A nanobody against a YcfA-like protein

A loop tyrosine is the most distinctive residue of this site on a YcfA-like protein from Bacillota, offering a binder both an aromatic ring to lie against and a partner for hydrogen bonds. Around it, hydrophobic side chains from helices and loops mix with exposed backbone. All structures and effects on binding described here come from computational prediction, and none from a laboratory measurement.

Target sequence: MGKFEKLLKRFNQHPVPLDISYQEAARLLLVIGCSMRKRSGSHRVFTYLGYSKLIVLMENENLRPYQVQDIKDLLKYIGIKAR

Starting nanobody (VHH): QVQLVESGGGLVQAGGSLRLSCAVSGRTSDIYLAGWFRQAPGKEREFVATIIISIGYTLYADSVKGRFTISRDTAKNMVFLQMNSLKIEDTALYYCAVRKYPAGPITESEDAYDYWGQGTQVTVSS

Backbone model:
């Protein structure tokens, strides 16, 4: 109940968070309706039907700032307001 | 493959409250959105509220924001609309609707919903 909302707030932190794990981000993307495919190595590619940009995360790595922003952009497209 | 049955409508005085229920049956495991729409006499059907089932995120029409609350009970496959501070203008036939698969933005459009109930009447008197 509060876990999803807490994670959303972390995406809006100032400064941009460096401690969001792959596992947290992947779970978020899956529960909001993304599909995931494995690519080479640790690359994990997330897609959402109707959204043109791919979100690429690295398994076992925390998110870099551009990946945080990519996820925030998808949330905005869907209409899920963070914070 | 999904059936929806609304209940809880009735006659209520302005300022009063009602709780609508929507029982969802059939193949319910992949429902993405559940929502409420309403249609007043002589008007087009309009969006009231929706919820993303998996995460509980809600969206409301401006006309009901702060007065109505959508919720769900996933174990019982139920969707609810708590209506408080009812106004005469809330008088309408209220429909429950669901969409099965995630695609595009969450939306107020009827076109986004695949299955519909028969409606339950809410009448608000002065």
């Amino acid at each position: 109940m509060g876990k999803f909302e807490k994670l959303l707030k972390r995406f809006n932190q100032h400064p941009v968070p460096l401690d969001i794990s792959y596992q947290e981000a992947a779970r978020l993307l899956l529960v909001i309706g993304c599909s995931m495919r494995k690519r080479s190595g640790s690359h994990r590619v997330f897609t959402y039907l109707g959204y043109s940009k791919l979100i690429v995360l690295m398994e076992n790595e925390n998110l870099r700032p551009y990946q945080v922003q990519d996820i925030k952009d998808l949330l905005k497209y869907i209409g899920i307001k963070a914070r | 493959q999904v059936q929806l049955v609304e209940s809880g409508g009735g006659l209520v005085q302005a300022g009063g409250s009602l709780r609508l229920s929507c029982a969802v049956s059939g193949r319910t495991s992949d429902i993405y959105l559940a929502g409420w729409f309403r249609q007043a006499p002589g008007k087009e059907r309009e969006f009231v509220a929706t919820i993303i089932i998996s995460i509980g995120y809600t969206l409301y029409a401006d006309s009901v924001k702060g007065r109505f609350t959508i919720s769900r009970d996933t174990a019982k496959n139920m969707v609810f609309l708590q209506m408080n501070s009812l106004k005469i203008e809330d008088t309408a036939l209220y429909y429950c609707a669901v969409r099965k698969y995630p695609a595009g933005p969450i939306t107020e459009s009827e076109d986004a919903y695949d299955y519909w109930g028969q409606g339950t009447q809410v009448t608000v008197s002065s």

Numbering is sequential along each chain and follows no antibody scheme. At the start, the binder's CDR1 hydrogen-bonds through Tyr32 to that tyrosine, target Tyr48. CDR2 covers target Phe4, Val31 and Ile80, while CDR3 runs from target Gly33, Tyr48 and Leu49 across to Tyr77, Ile78 and Gly79. Each trial applies script-chosen changes to the best design so far, the incumbent, and is judged against it.

Trial 1. I55L/G104Y/P105Y ranks far lower than the starting design. Beforehand, binder Ile55 rests on target Phe4 and Val31, the backbone of Gly104 hydrogen-bonds to target Tyr48 and Leu49, and Pro105 lies against target Tyr77 and Ile78. The variant cannot be placed reliably on the target. Two bulky rings may overcrowd a closely fitted CDR3, although the three changes cannot be judged separately.

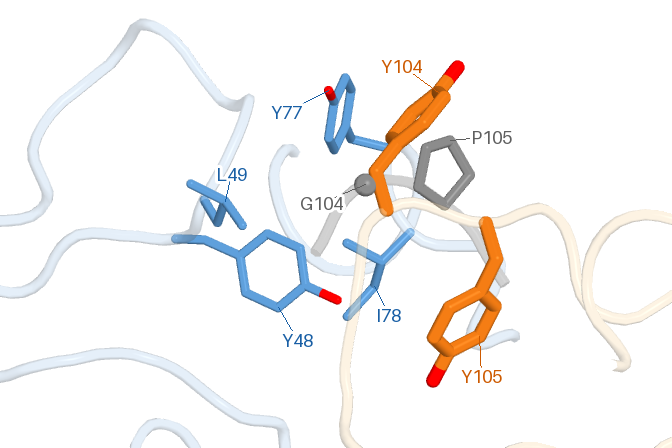
G104Y/P105Y near target Tyr48, Leu49, Tyr77 and Ile78, with old side chains in gray, new ones in orange and target residues in blue. Here and below, any dashes link polar atoms that lie close in one sampled model; the text follows the consensus of the predictions, so the two can differ.

Trial 2. I52L/I55V is predicted to improve binding and becomes the incumbent. In CDR2, the smaller Val55 still covers target Phe4 and Val31, while Leu52 only grazes target Ile80, against which isoleucine packed. Nearby, binder Ser54 gains packing with target Val31, binder Ile106 trades target Gly79 for Ile80, and binder Pro105 leaves target Ile78. The loops may settle more comfortably, but neither change can take sole credit.

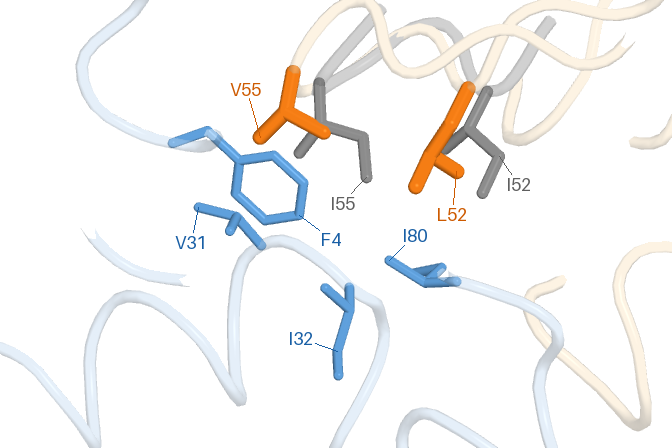
I52L/I55V with target Phe4, Val31, Ile32 and Ile80.

Trial 3. With S54V/Y57A, the modelled interaction gets much weaker. In the incumbent, Ser54 touches target Val31 and hydrogen-bonds to its backbone, while Tyr57 lies on target Phe4 and Ile80 and bonds to the backbone of Gly79 and Lys81. The changes strip CDR2 of both hydroxyls and the aromatic ring, which plausibly explains why no dependable binding arrangement emerges.

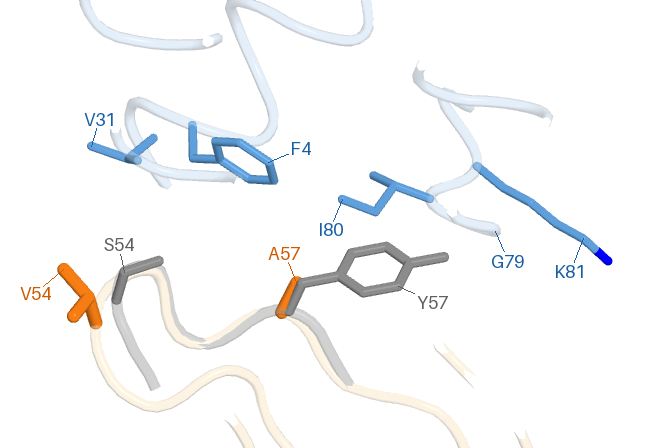
S54V/Y57A laid onto the earlier design's pose, beside target Phe4, Val31, Gly79, Ile80 and Lys81.

Trial 4. L52M/G104V/I106H ranks far worse. Binder Leu52 has little contact to lose, but Gly104 and Ile106 pair their backbones with those of target Leu49 and Ile78, and Ile106 also packs against target Ile78 and Ile80. The variant's position on the target is uncertain. Branching in place of glycine and a polar ring among isoleucines are both possible causes.

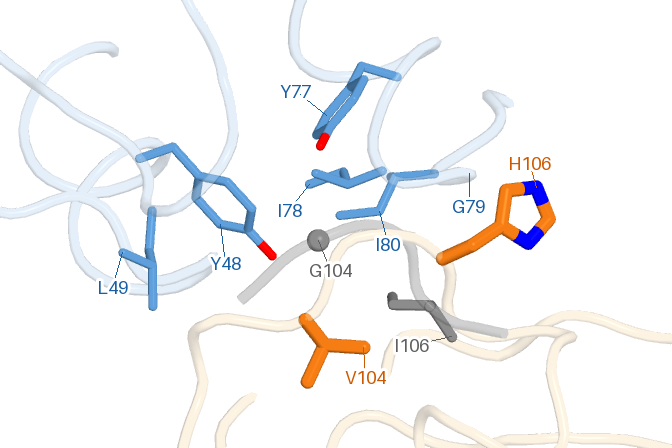
G104V/I106H with target Tyr48, Leu49 and Tyr77 through Ile80.

Trial 5. D30S/K100R/A103R ranks higher, and all three changes are carried forward. Binder positions 30 in CDR1 and 100 in CDR3 make no lasting contact with the target before or after. Arg103 packs against target Leu49, as alanine did. Its long aliphatic stem may cover the leucine better, or the binder's added positive charge may matter, but the contacts do not identify the source of the gain.

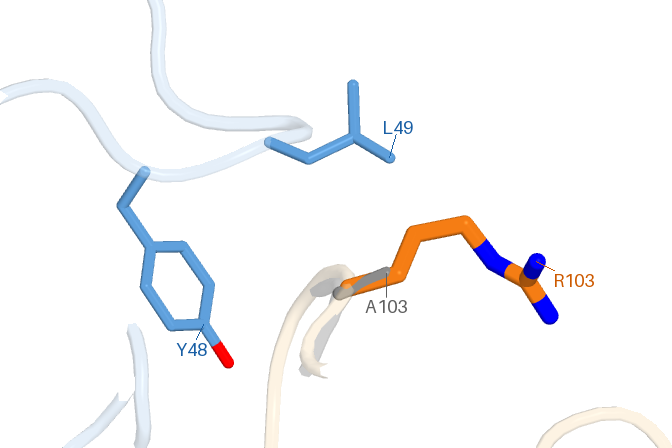
A103R beside target Tyr48 and Leu49.

Trial 6. I106F is predicted to impair binding. Phenylalanine preserves this CDR3 position's backbone hydrogen bond and packing with target Ile78. It also reaches target Ile80, which the isoleucine no longer packs against in this incumbent. Wider hydrophobic contact is thus no guarantee of a better design, and the rigid ring may fit less well than an aliphatic chain.

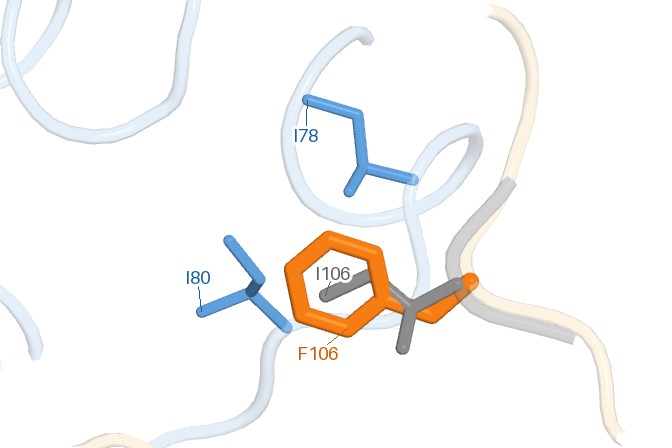
I106F beside target Ile78 and Ile80.

Trial 7. S54T/I106V ranks much lower. Binder Thr54 keeps the hydrogen bond to the backbone of target Val31 but loses serine's packing there, and Val106 keeps both kinds of contact with target Ile78. Elsewhere, the backbone of binder Thr58 loses its hydrogen bond to target Arg83. Even conservative changes seem able to shift CDR2, though either one could be responsible.

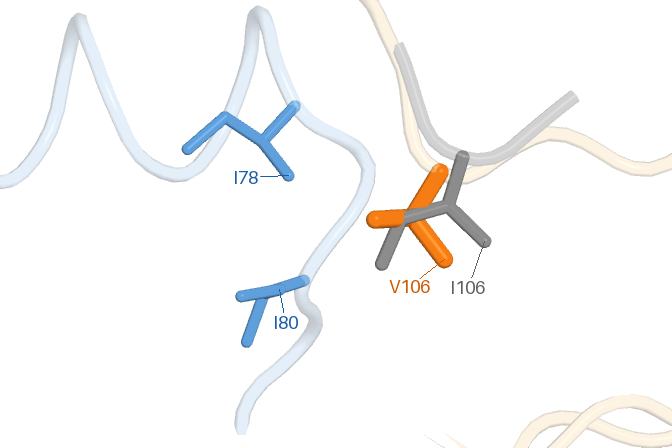
I106V with target Ile78 and Ile80.

Trial 8. Under S54G, the modelled interaction gets weaker. Serine's packing and hydrogen bond with target Val31 both disappear, and glycine makes no consistent contact in their place. This single change suggests that a small hydroxyl side chain is useful here, probably because it satisfies exposed helix backbone while taking little room.

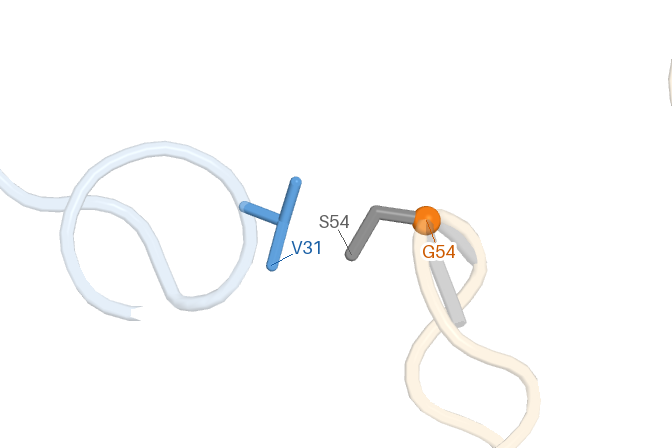
S54G beside target Val31.

Trial 9. Y57K is predicted to be very harmful. The lysine forms a salt bridge with target Glu5 and retains contact with Ile80 and the backbone of Lys81, while binder Leu52 gains packing on that same isoleucine. Lost are tyrosine's contact with target Phe4, its bond to target Gly79, and the bond from binder Thr58 to target Arg83. A charge pair apparently cannot replace a ring that both covers hydrophobic surface and positions a hydroxyl.

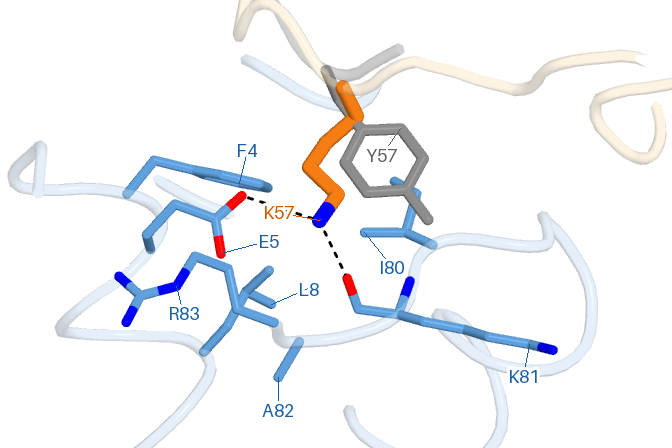
Y57K among target residues including Phe4, Glu5, Ile80, Lys81 and Arg83.

Trial 10. G104R ranks far below the incumbent. The hydrogen bonds from this CDR3 backbone to target Tyr48 and Leu49 vanish, and arginine merely brushes those residues. Glycine allows close approach and backbone angles that are costly for other residues, and the loop may depend on either property.

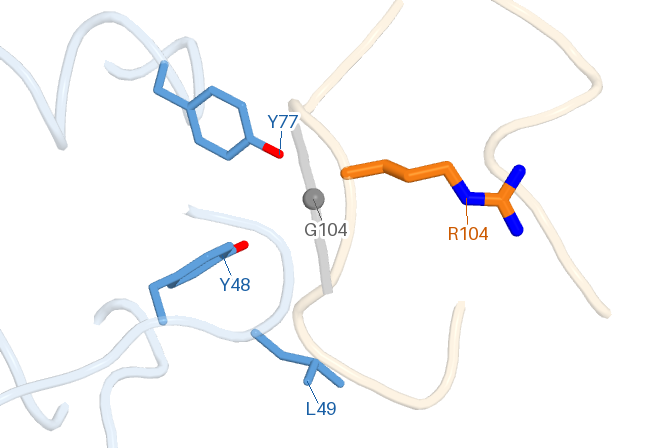
G104R with target Tyr48, Leu49 and Tyr77.

Trial 11. P102T makes the modelled interaction much weaker. Threonine sits against target Gly33 and Tyr48 just as proline does, so the contacts do not explain the loss. Proline's ring restricts the backbone, and it may hold CDR3 in the shape that meets the target.

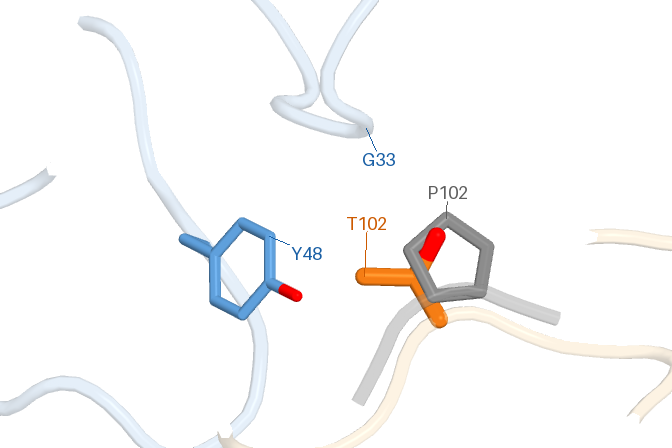
P102T beside target Gly33 and Tyr48.

Trial 12. S109G is predicted to be helpful, and the variant becomes the incumbent. Neither serine nor glycine at this CDR3 position is in steady touch with the target. Any explanation is therefore indirect, one possibility being that a freer backbone here relieves strain in the contacting part of the loop.

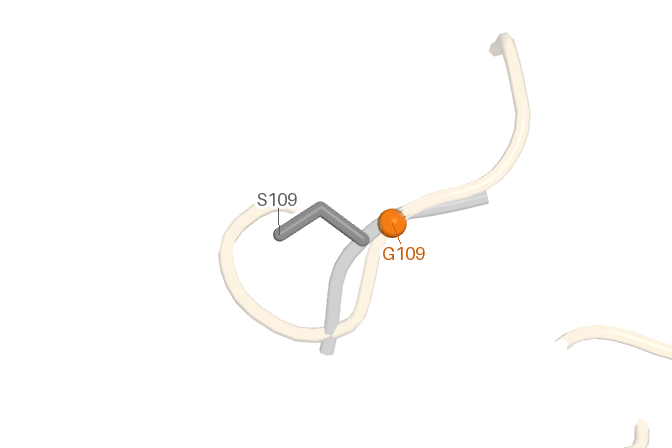
S109G, with no target residue near enough to be drawn.

Trial 13. Y32G/Y57E/R103L ranks far worse. The incumbent's Tyr32 packs against target Ile32 and hydrogen-bonds to its backbone and to target Tyr48. Its Tyr57 engages target Phe4, Ile80 and Lys81, and its Arg103 lies on target Leu49. No convincing complex is predicted for the variant. Removing two aromatic residues is a likely cause, perhaps aggravated by placing a carboxylate near target Glu5, but the changes are confounded.

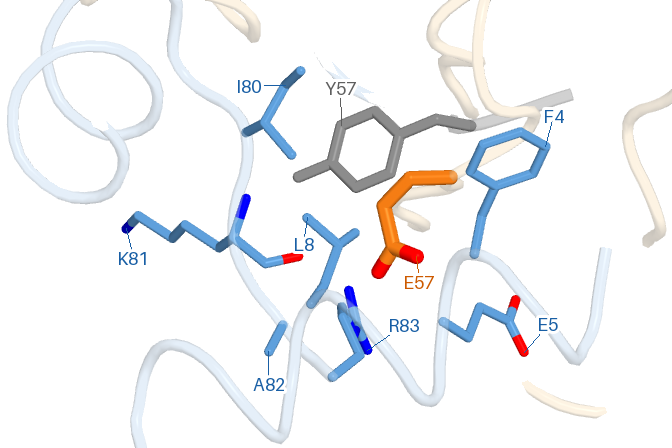
Y57E among target residues including Phe4, Glu5, Ile80 and Lys81.

Trial 14. P105M ranks lower. Methionine takes over proline's contact with target Tyr77, so a lost partner is not the explanation. The flexible chain supplies hydrophobic surface, but presumably lacks the compact shape or backbone restraint that proline gives CDR3.

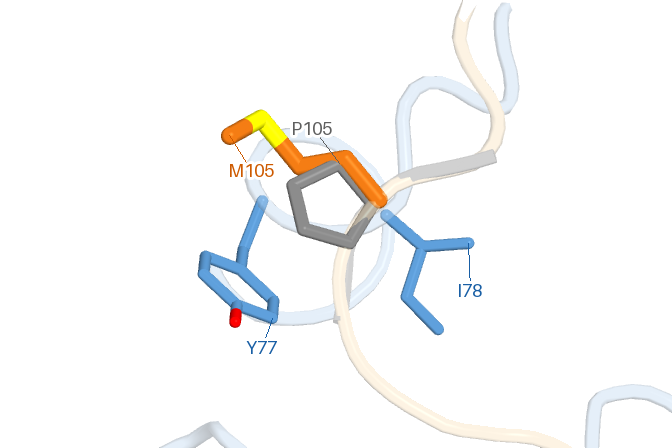
P105M beside target Tyr77 and Ile78.

Trial 15. L59E is predicted to be harmless, ranking about level with the incumbent, which stays in place. Leucine at this CDR2 position only skims target Gly79, whereas glutamate forms a salt bridge with target Arg83. At the rim of an interface, the attraction between charges may do little more than repay the cost of taking them out of water.

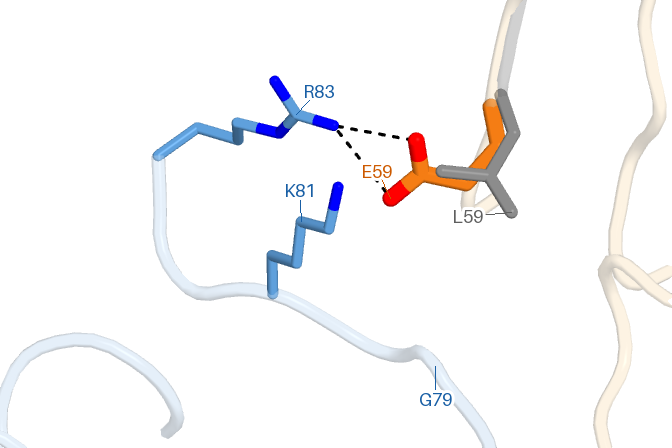
L59E with target Gly79, Lys81 and Arg83.

Trial 16. P105L is predicted to impair binding severely. Leucine gives up proline's contact with target Tyr77 and packs against Ile78 instead. As with methionine, the loss of the ring may unsettle CDR3. The larger penalty here could reflect the departure from target Tyr77, which methionine still reaches.

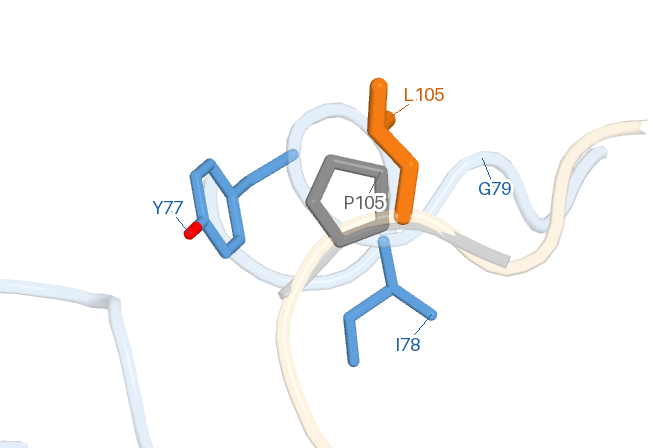
P105L with target Tyr77, Ile78 and Gly79.

Trial 17. With G104E, the design ranks much worse. Glutamate retains the backbone hydrogen bonds to target Tyr48 and Leu49, so the contacts alone do not account for the result. Taken with G104R, it shows a large predicted penalty for either charge, whether or not those bonds survive. Crowding or backbone strain from having a side chain at all would fit both trials.

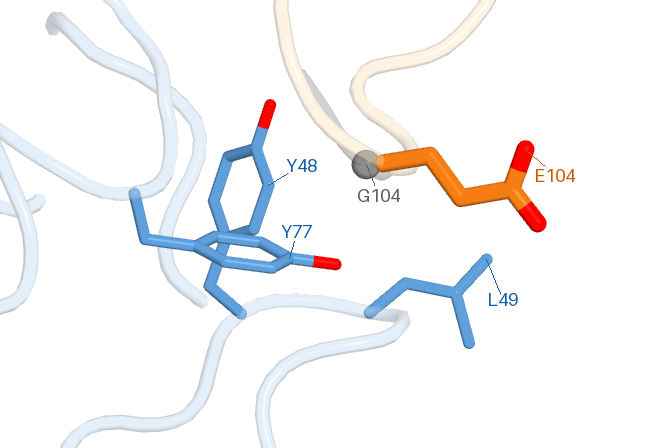
G104E with target Tyr48, Leu49 and Tyr77.

Trial 18. V55I/R100P/R103Y weakens the modelled interaction. Binder Ile55 still meets target Phe4 and Val31, Tyr103 still meets target Leu49, and position 100 remains without a stable contact. Binder Tyr57, however, loses target Phe4 and gains packing on Lys81, while binder Leu52 and Pro105 pick up target Ile80 and Ile78, respectively. The larger residue at 55 may displace Tyr57, or the new proline may distort CDR3; the trial isolates no single cause.

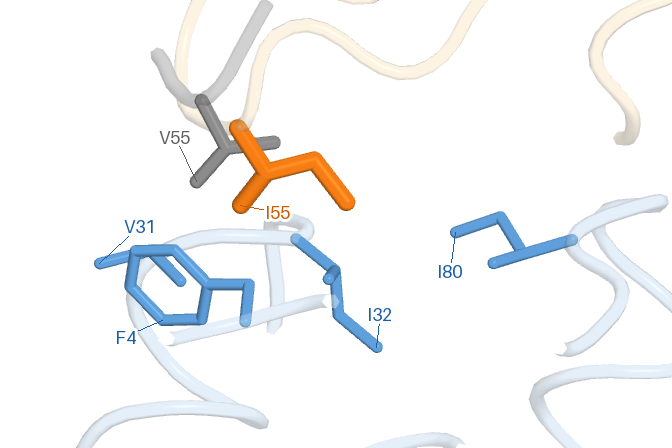
V55I with target Phe4, Val31, Ile32 and Ile80.

Trial 19. Y32H/Y57F/R103Y ranks far lower. Binder His32 scarcely reaches target Ile32 and Tyr48, and tyrosine's hydrogen bonds to them are gone. Binder Phe57 stays on target Ile80 but loses Phe4 and the bond to the Lys81 backbone. Binder Tyr103 keeps target Leu49, and binder Pro105 gains target Ile78. The pattern suggests that the hydroxyls at 32 and 57 matter along with the rings, although neither change is tested alone.

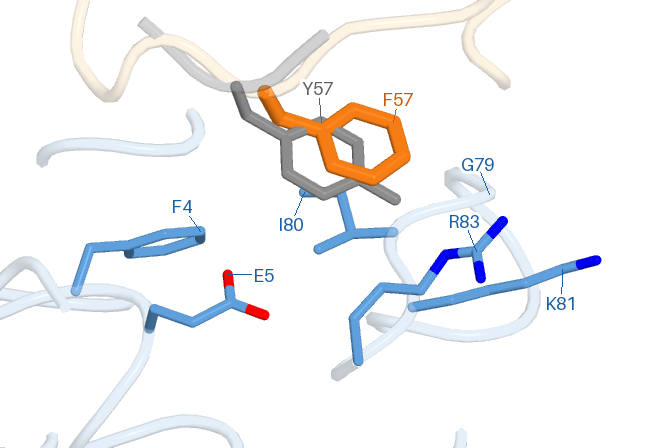
Y57F among target residues including Phe4, Gly79, Ile80 and Lys81.

The best design overall is the incumbent from trial 12. It carries D30S/I52L/I55V/K100R/A103R/S109G, ranks far higher than the starting nanobody, and has a confidently predicted interface.

Final sequence: QVQLVESGGGLVQAGGSLRLSCAVSGRTSSIYLAGWFRQAPGKEREFVATILISVGYTLYADSVKGRFTISRDTAKNMVFLQMNSLKIEDTALYYCAVRRYPRGPITEGEDAYDYWGQGTQVTVSS

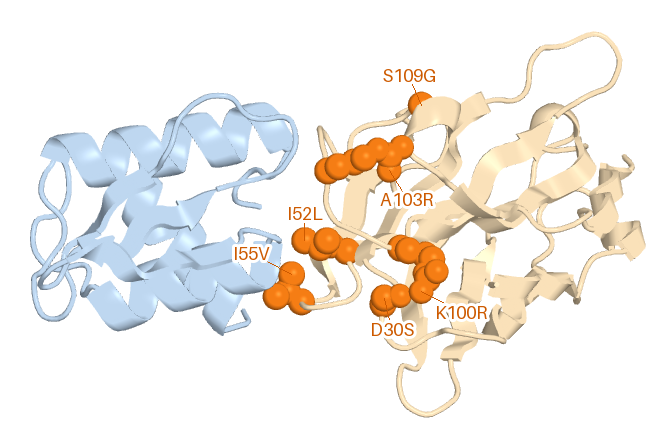
The whole final complex, with the target in pale blue, the binder in pale orange and side chains that differ from the start as orange spheres.

For this target, the predictions favor a binder that combines compact hydrophobic packing with hydrogen bonds to exposed backbone. In CDR3, that means proline at 102 against target Gly33 and Tyr48, glycine at 104 bonded to target Tyr48 and Leu49, proline at 105 on target Tyr77, and isoleucine at 106 paired with target Ile78. Single changes support each of these preferences. Arginine at 103, lying on target Leu49, is supported only as part of a group, while glycine at 109 is predicted to help from outside the interface.

In CDR2, the predictions favor serine at 54 for the backbone of target Val31, and tyrosine at 57 to span target Phe4 and Ile80 while bonding to the backbone of Lys81. Binder Thr58 adds a hydrogen bond to target Arg83. On evidence from combined changes, a modest aliphatic residue such as valine at 55, together with leucine at 52, suits the patch around target Phe4 and Val31, and tyrosine at 32 in CDR1 suits target Ile32 and Tyr48.

The predictions disfavor adding a side chain at 104, replacing either CDR3 proline, and exchanging the contacting tyrosines or Ser54. They also give little reason to pursue salt bridges for their own sake: the one to target Arg83 brings no clear gain, and the one to target Glu5 does not make up for the tyrosine it replaces.